# A nanobody on the helices of a cyanobacterial acetyltransferase

A lone tyrosine, the only one in the target sequence, marks one end of a helical surface where aliphatic side chains lie among glutamates and lysines. The target was an acetyltransferase from Cyanophyceae, possibly a single domain of it, and the binder was a 112-residue nanobody. All structures and outcomes here were predicted by a model, and none was checked by experiment.

Target sequence: MSETLKANTSVPTTQEKEIEEVIKGLEQYRERIINETLEQAKKVKIPKAKAMANLEQHPELSKIDQALNELRSATQHQMR

Starting nanobody: EVQLVESGGGLVQAGGSLRLSCVASGITVRDALLAWYRQPPGNERDWVATILGGIPTYADSVKGRFTVSRDNAKNTLYLQMNSLEPEDTATYYCWDVRRDIWGQGTLVTVSS

Co-folded model of the target and the binder:
């Protein structure tokens, strides 16, 4: 008796559509972080140059950009 | 080696709530790019939410009703579903996007 039938081996194949949907979601998240950071800086009168420097060091933006680079490369490799 | 196992699905009446779990092994949920998808009967898979880092993004159809969260100590991703509608009936999957690994799914049925 073996458990050969209950593994992840039979799930539906990922399509380019799902990768593109995740990319769009990450792009929206990225834009939101940038906009919220700039809006907050304006409210507390932080100079724009300082706010932009803070964005370059934003740990969430770094993660998002790395993920986007990886996903965009994957979709360029998948031709039908 | 990497596995995702969804649970928490069931039958619920419209207006009700359910909390789905996705238990991960072989990866760390804190650092993963994860998504919730759903597949209504006889239809294509629909995006529900994506999480990377601390803040999820949501499809317009579920914003304000569904919430994604994590418990890093239990290595588990959650989907809290409130104000459920019959159109939310589907098999719900979690997906490790970078590794391209899907769970087996958990069925949610919302009756009117």
């Amino acid at each position: 008796m073996s458990e050969t039938l209950k593994a992840n081996t039979s799930v539906p194949t990922t399509q380019e559509k799902e990768i593109e949907e995740v990319i769009k979601g990450l792009e929206q998240y990225r834009e939101r972080i940038i906009n919220e950071t700039l809006e907050q800086a304006k409210k507390v009168k932080i100079p724009k140059a300082k706010a932009m420097a803070n964005l370059e060091q934003h740990p969430e933006l770094s993660k998002i950009d790395q993920a986007l680079n990886e996903l965009r490369s994957a979709t360029q490799h998948q031709m039908r | 080696e990497v596995q995702l196992v969804e649970s928490g699905g069931g039958l619920v009446q419209a207006g009700g709530s359910l909390r789905l779990s996705c238990v991960a092994s072989g990866i760390t949920v804190r650092d993963a790019l994860l998504a919730w998808y759903r597949q209504p009967p006889g239809n294509e898979r629909d995006w529900v939410a994506t999480i990377l880092g601390g803040i999820p993004t949501y499809a317009d159809s579920v914003k304000g009703r569904f919430t994604v969260s994590r418990d890093n100590a239990k290595n588990t991703l959650y989907l809290q579903m409130n104000s459920l509608e019959p159109e939310d009936t589907a098999t719900y999957y979690c997906w490790d996007v970078r590794r391209d690994i899907w769970g087996q799914g958990t069925l949610v049925t919302v009756s009117s």

Residues are numbered sequentially along each chain, without an antibody numbering scheme. Each step edited the nanobody that was best so far, called the incumbent, and was compared with it.

## CDR3 and the edges of the site

The first step, R98I in CDR3, brought a large predicted loss. Arg98 had lain against target Glu70 and formed a salt bridge with it, whereas the variant could not be placed reliably on the target. Isoleucine is short and uncharged, so losing the ion pair was a plausible cause.

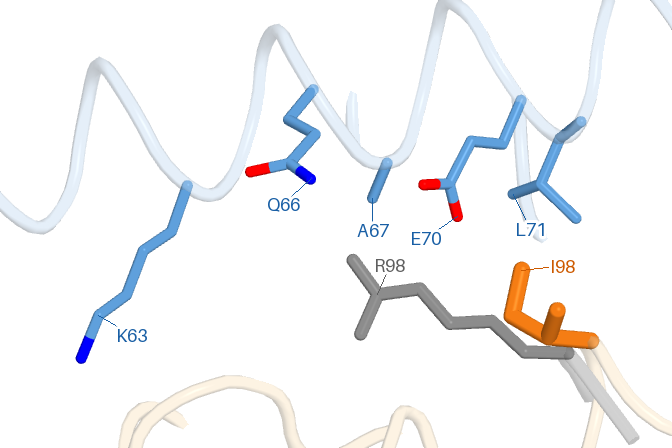
R98I beside target Ala67, Glu70 and Leu71, with the old side chain gray, the new one orange and target residues blue. These views use one predicted model apiece and draw its polar contacts as dashes; the text counts only contacts that most of the models share.

A32D+T57V, in CDR1 and CDR2, scored far below the incumbent. Ala32 had made no steady contact, while Thr57 had rested on target Tyr29. The model settled on no convincing arrangement, leaving the responsible edit unclear.

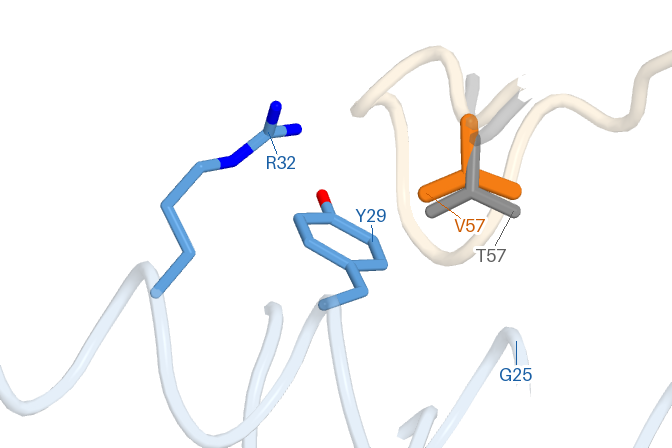
T57V near target Gly25, Tyr29 and Arg32, with the variant laid onto the earlier design's pose.

D100N, in CDR3, was predicted to strengthen binding and became the incumbent. Asp100 had hydrogen-bonded to target Thr14; Asn100 lay against Gln15 instead. The nanobody shifted, giving up some contact with target Val22 and Leu26, while CDR2 reached Glu60 and Ala67 and hydrogen-bonded to Lys63. A neutral amide may have suited this glutamate-rich region better than another acid.

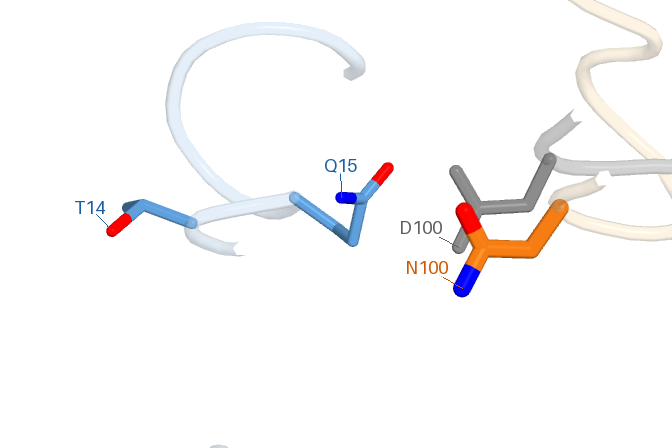
D100N with target Thr14 and Gln15.

## CDR2 and the charged side chains

T57F+R98K was predicted to bind much more weakly. Lys98 preserved the salt bridge to target Glu70. Where Thr57 had covered target Gly25 and Tyr29, Phe57 reached Leu26, Tyr29 and Ile64, and the binder's Ile55 lost Ile64. The ring may have crowded its neighbour, although the lysine could also have contributed.

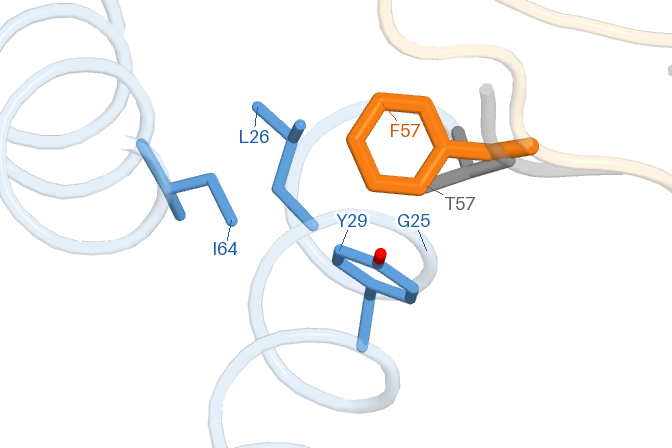
T57F among target Gly25, Leu26, Tyr29 and Ile64.

The paired CDR2 edits G53E+T57E scored below the incumbent. Glu53 replaced a backbone hydrogen bond to target Lys63 with a salt bridge, and Glu57 paired with target Arg32 but left Tyr29. The binder's Leu52 also lost target Lys63 and Ala67. Exposed ion pairs compete with water and perhaps could not repay the lost packing.

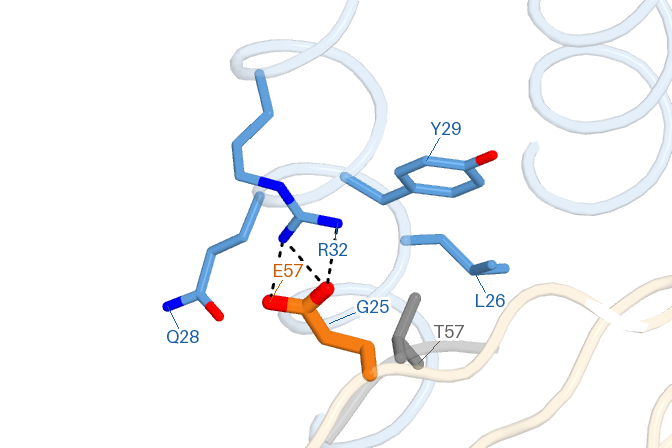
T57E with target Gly25, Gln28, Tyr29 and Arg32.

With R98E, the model made binding far less likely. A like charge now sat near target Glu70 in place of the salt bridge, suggesting repulsion. The pose moved, and CDR2 surrendered its new contacts with target Glu60 and Ala67 and its hydrogen bond to Lys63.

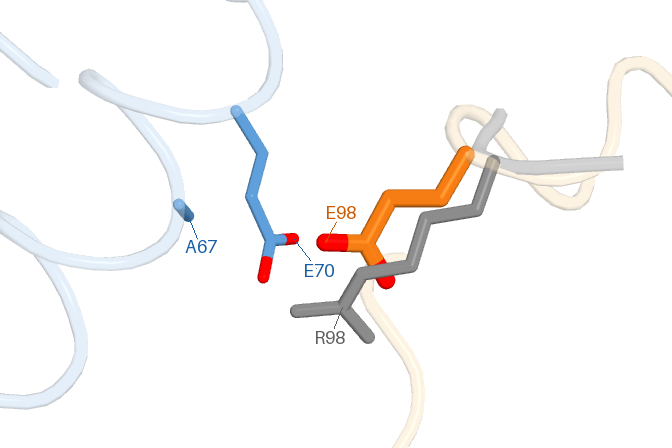
R98E beside target Ala67 and Glu70.

L52F, in CDR2, was a predicted loss. Phenylalanine touched the same target residues as leucine: Leu26, Lys63, Ile64 and Ala67. However, the nanobody shifted, Gly53 lost its hydrogen bond, and Ile55 left target Glu60 and Lys63. The larger ring probably fitted only by displacing the loop.

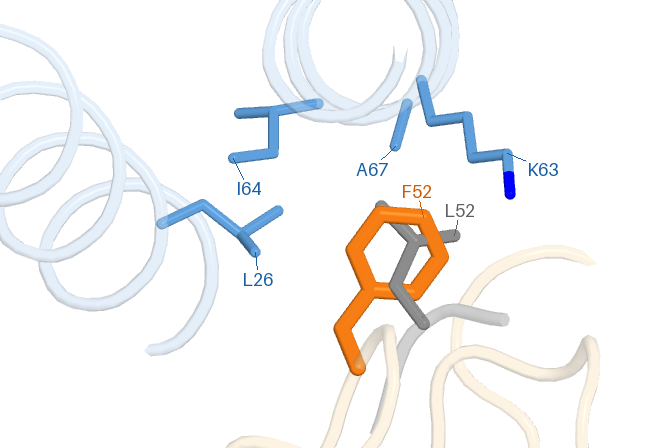
L52F among target Leu26, Lys63, Ile64 and Ala67.

## The aliphatic patch and Tyr29

L33R+R98Y scored far below the incumbent and yielded no dependable pose. Leu33 in CDR1 had touched target Leu71, and Arg98 had paired with Glu70. Bringing a charge to a nonpolar patch and removing the salt bridge could each have been costly.

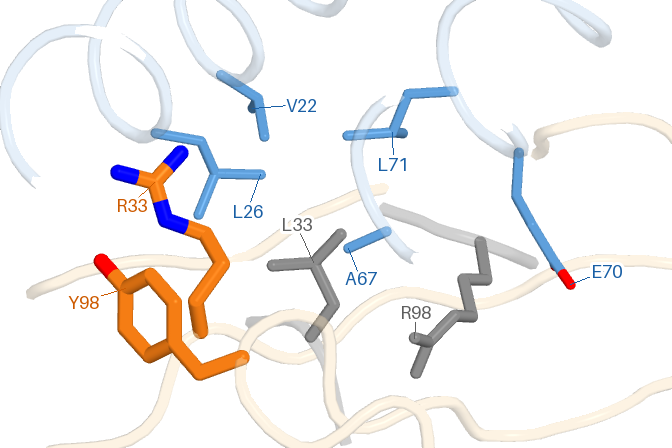
L33R+R98Y near target Val22, Leu26, Ala67, Glu70 and Leu71.

A large predicted loss followed T57Y+W95F. Thr57 had sat over target Gly25 and Tyr29, and Trp95 in CDR3 over Glu18 and Ile19. One side chain grew as the other shrank, and with the variant's placement uncertain, neither could be singled out.

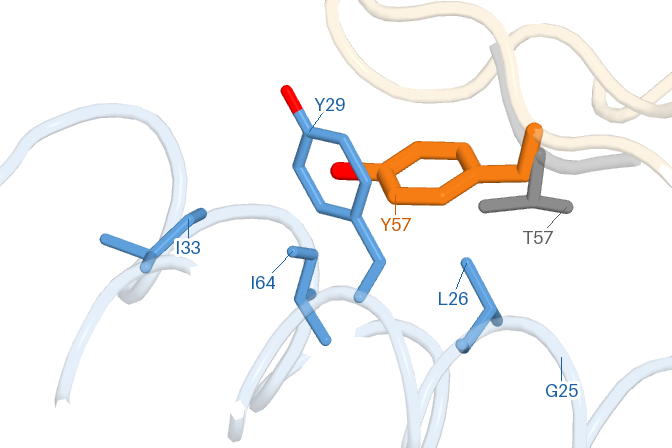
T57Y near target Gly25, Leu26, Tyr29, Ile33 and Ile64, with the variant laid onto the earlier design's pose.

R30E+T57E was predicted to weaken binding. Position 30 in CDR1 had no steady contact before or after. Glu57 kept target Gly25 and Tyr29, added Gln28 and again paired with Arg32. Yet the pose shifted, trading away contacts that included target Leu71 and Ala67. For a second time, a bridge to Arg32 came without an overall gain.

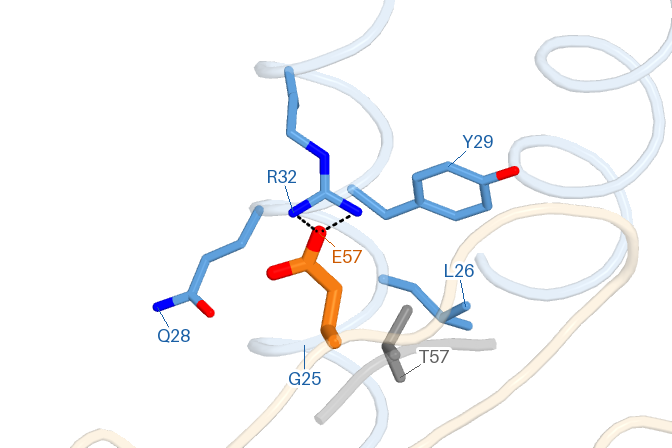
T57E with target Gly25, Gln28, Tyr29 and Arg32.

P56T+T57V, in CDR2, scored above the incumbent and replaced it, joining D100N. Position 56 only grazed target Tyr29, as before, and Val57 kept both Gly25 and Tyr29. The binder's Thr50 took over target Leu26 from Leu52, and Gly53 lost its hydrogen bond. Swapping a hydroxyl for a methyl may have suited this nonpolar spot, and removing proline may have relaxed the loop, but the effects were not separated. This cast suspicion on A32D in the earlier pairing with T57V.

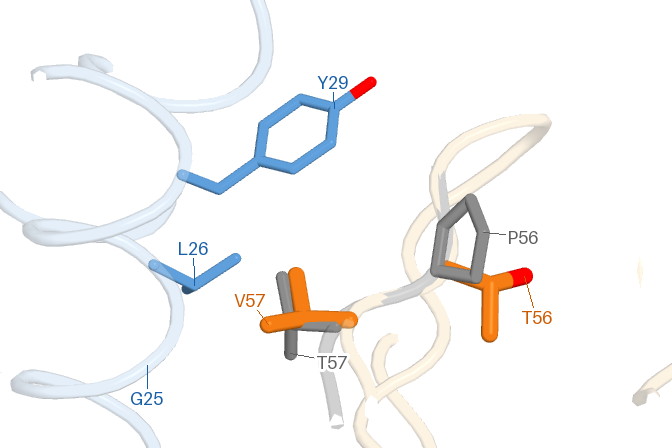
P56T+T57V beside target Gly25, Leu26 and Tyr29.

The double reversion V57T+N100D was predicted to bind more weakly. Thr57 kept valine's partners, but Asp100 had no steady contact where asparagine had touched target Gln15. Framework Trp102 lost its hydrogen bond to Gln15, and CDR2 loosened at target Leu26 and Ile64. Thr56 alone evidently could not sustain the gains.

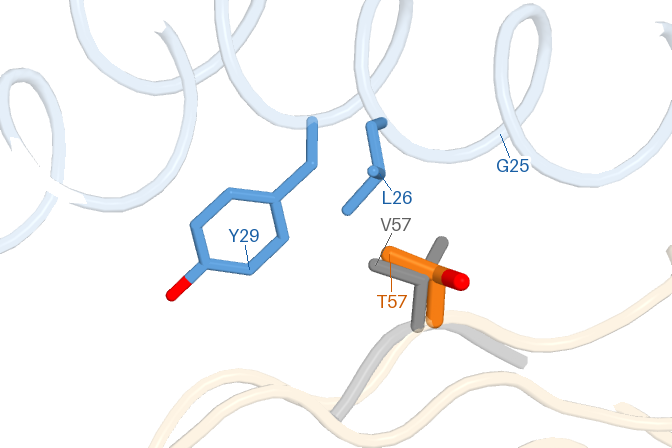
V57T beside target Gly25, Leu26 and Tyr29.

## Around Glu70 and Lys63

A35N+R98Q made binding much less likely, by the model, and gave no trustworthy pose. Ala35 in CDR1 had only brushed target Val22, so asparagine brought a larger, polar group toward a hydrophobic one. Glutamine also removed the charge facing target Glu70, and either edit might have sufficed.

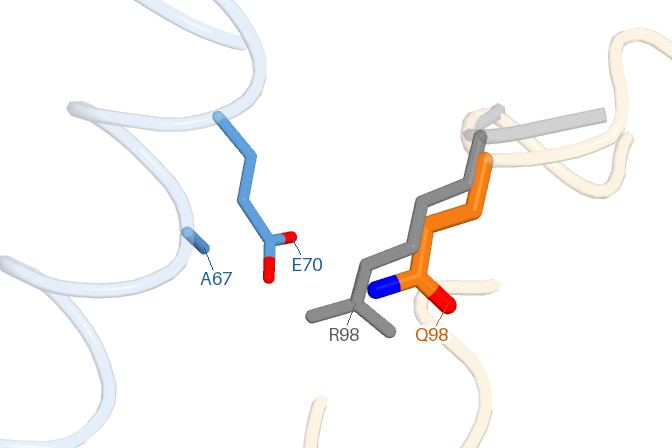
R98Q near target Ala67 and Glu70, with the variant laid onto the earlier design's pose.

G53Y, in CDR2, scored level with the incumbent and was not kept. Tyrosine lay against target Lys63, which glycine had by then scarcely reached. The position apparently had room for a ring, but the added contact brought no predicted benefit.

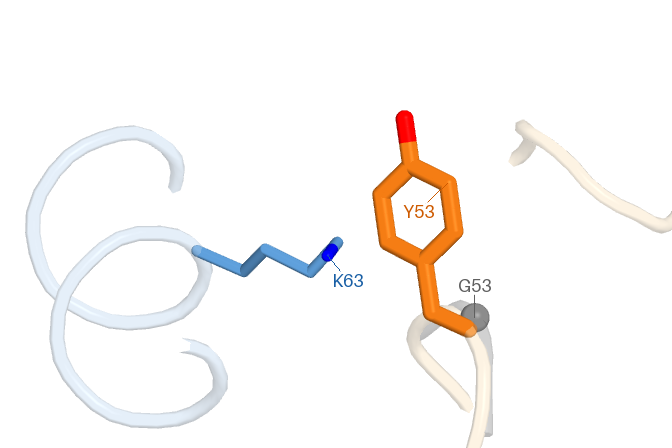
G53Y beside target Lys63.

R98N was predicted to weaken binding. Asn98 hydrogen-bonded to target Glu70 in place of the salt bridge. The loss was milder than those with isoleucine or glutamate on earlier incumbents, consistent with a neutral donor partly replacing the charge.

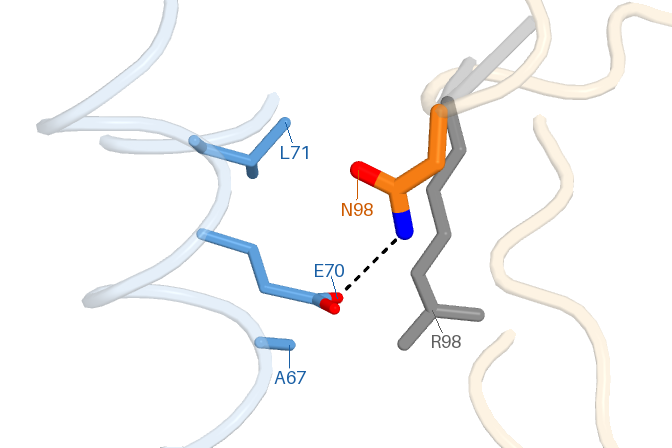
R98N with target Ala67, Glu70 and Leu71.

## The surface at Gly25 and Tyr29

V57H scored below the incumbent. Histidine retained valine's contacts and added hydrogen bonds to target Gln28 and the backbone of Gly25. The nanobody shifted toward target residues 12 to 14, losing contacts at Leu26, Ile64 and Gln15. Accommodating the ring seemingly cost more than its bonds returned.

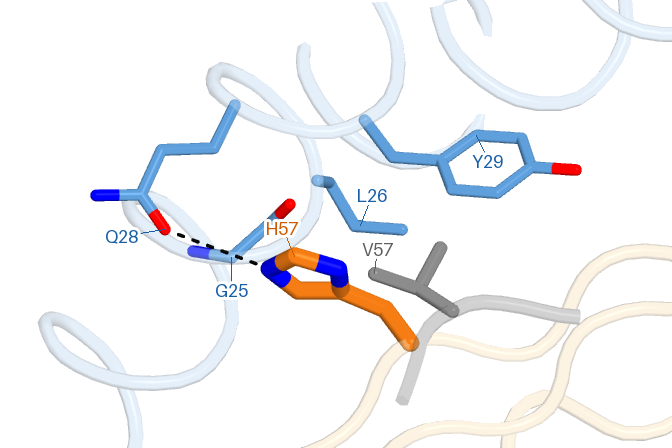
V57H with target Gly25, Leu26, Gln28 and Tyr29.

I55V, in CDR2, left predicted binding essentially unchanged, and the incumbent stayed. Valine reached target Tyr29, Glu60 and Ile64 just as isoleucine had, although Thr50 lost target Leu26. The extra carbon appeared dispensable.

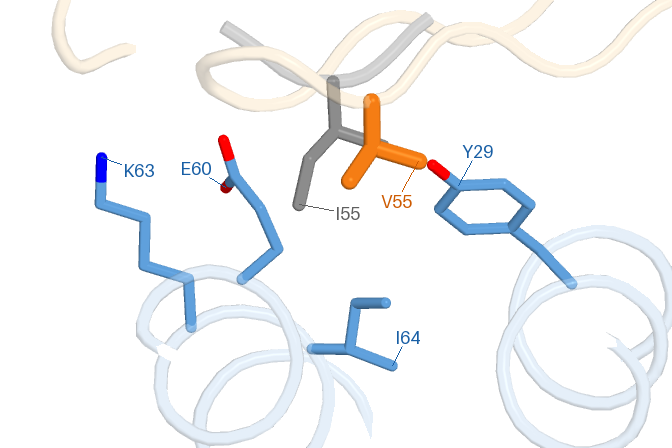
I55V among target Tyr29, Glu60, Lys63 and Ile64.

T56I+V57Q brought a predicted loss. Ile56, like threonine, hardly met target Tyr29, while Gln57 kept valine's contacts and added a hydrogen bond to the backbone of Gly25. Contacts with target Leu26 and Ile64 were lost elsewhere in CDR2. The resemblance to V57H pointed toward position 57, though T56I may have shared responsibility.

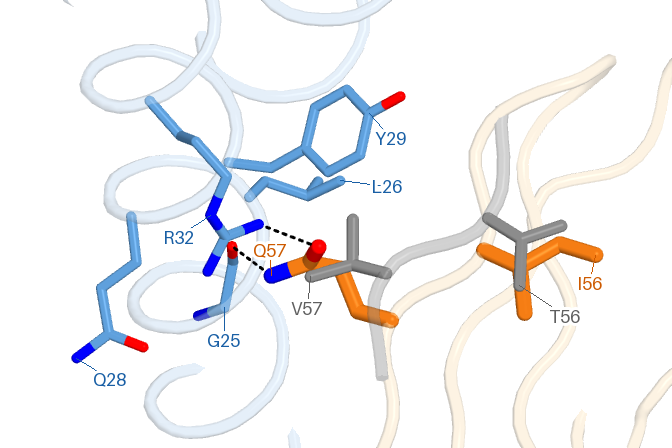
T56I+V57Q near target Gly25, Leu26, Gln28, Tyr29 and Arg32.

## The interface as a whole

The best design carried P56T+T57V+D100N. It scored far above the starting nanobody, and its interface was predicted with moderate confidence.

Final nanobody: EVQLVESGGGLVQAGGSLRLSCVASGITVRDALLAWYRQPPGNERDWVATILGGITVYADSVKGRFTVSRDNAKNTLYLQMNSLEPEDTATYYCWDVRRNIWGQGTLVTVSS

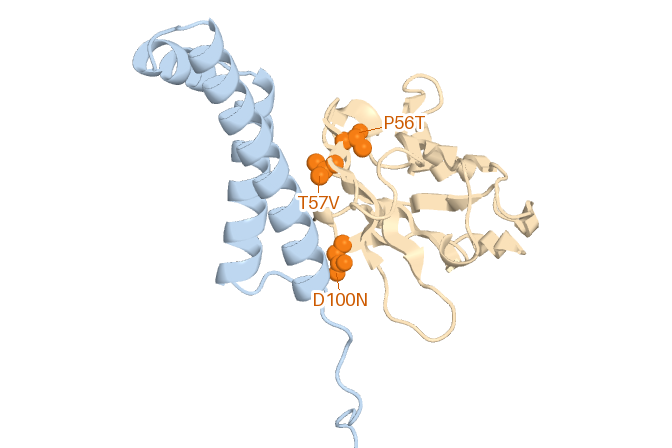
The final complex, with the target pale blue, the binder pale orange and side chains that differ from the start as orange spheres.

The predictions favored a positive charge at binder position 98, opposite target Glu70. Every variant lacking arginine there scored lower, although lysine was never tried alone. At position 100, neutral asparagine beside target Gln15 was preferred to aspartate.

In CDR2, the model favored compact nonpolar side chains: leucine at 52 against target Lys63 and Ile64, isoleucine or valine at 55, and valine at 57, with Thr56, over target Gly25 and Tyr29. Position 53 tolerated tyrosine without gain.

Leu33, Trp95 and Val97 covered target Leu71, Ile19 and Val22 respectively, while framework Tyr37, Arg45, Trp47 and Trp102 held the target helix from Gln15 to Gly25. None was edited alone, so their individual importance remained untested.

The predictions argued against an acid facing Glu70, rings at 52 or 57, and longer polar side chains at 57, whose extra hydrogen bonds or salt bridges repeatedly came with lost packing elsewhere.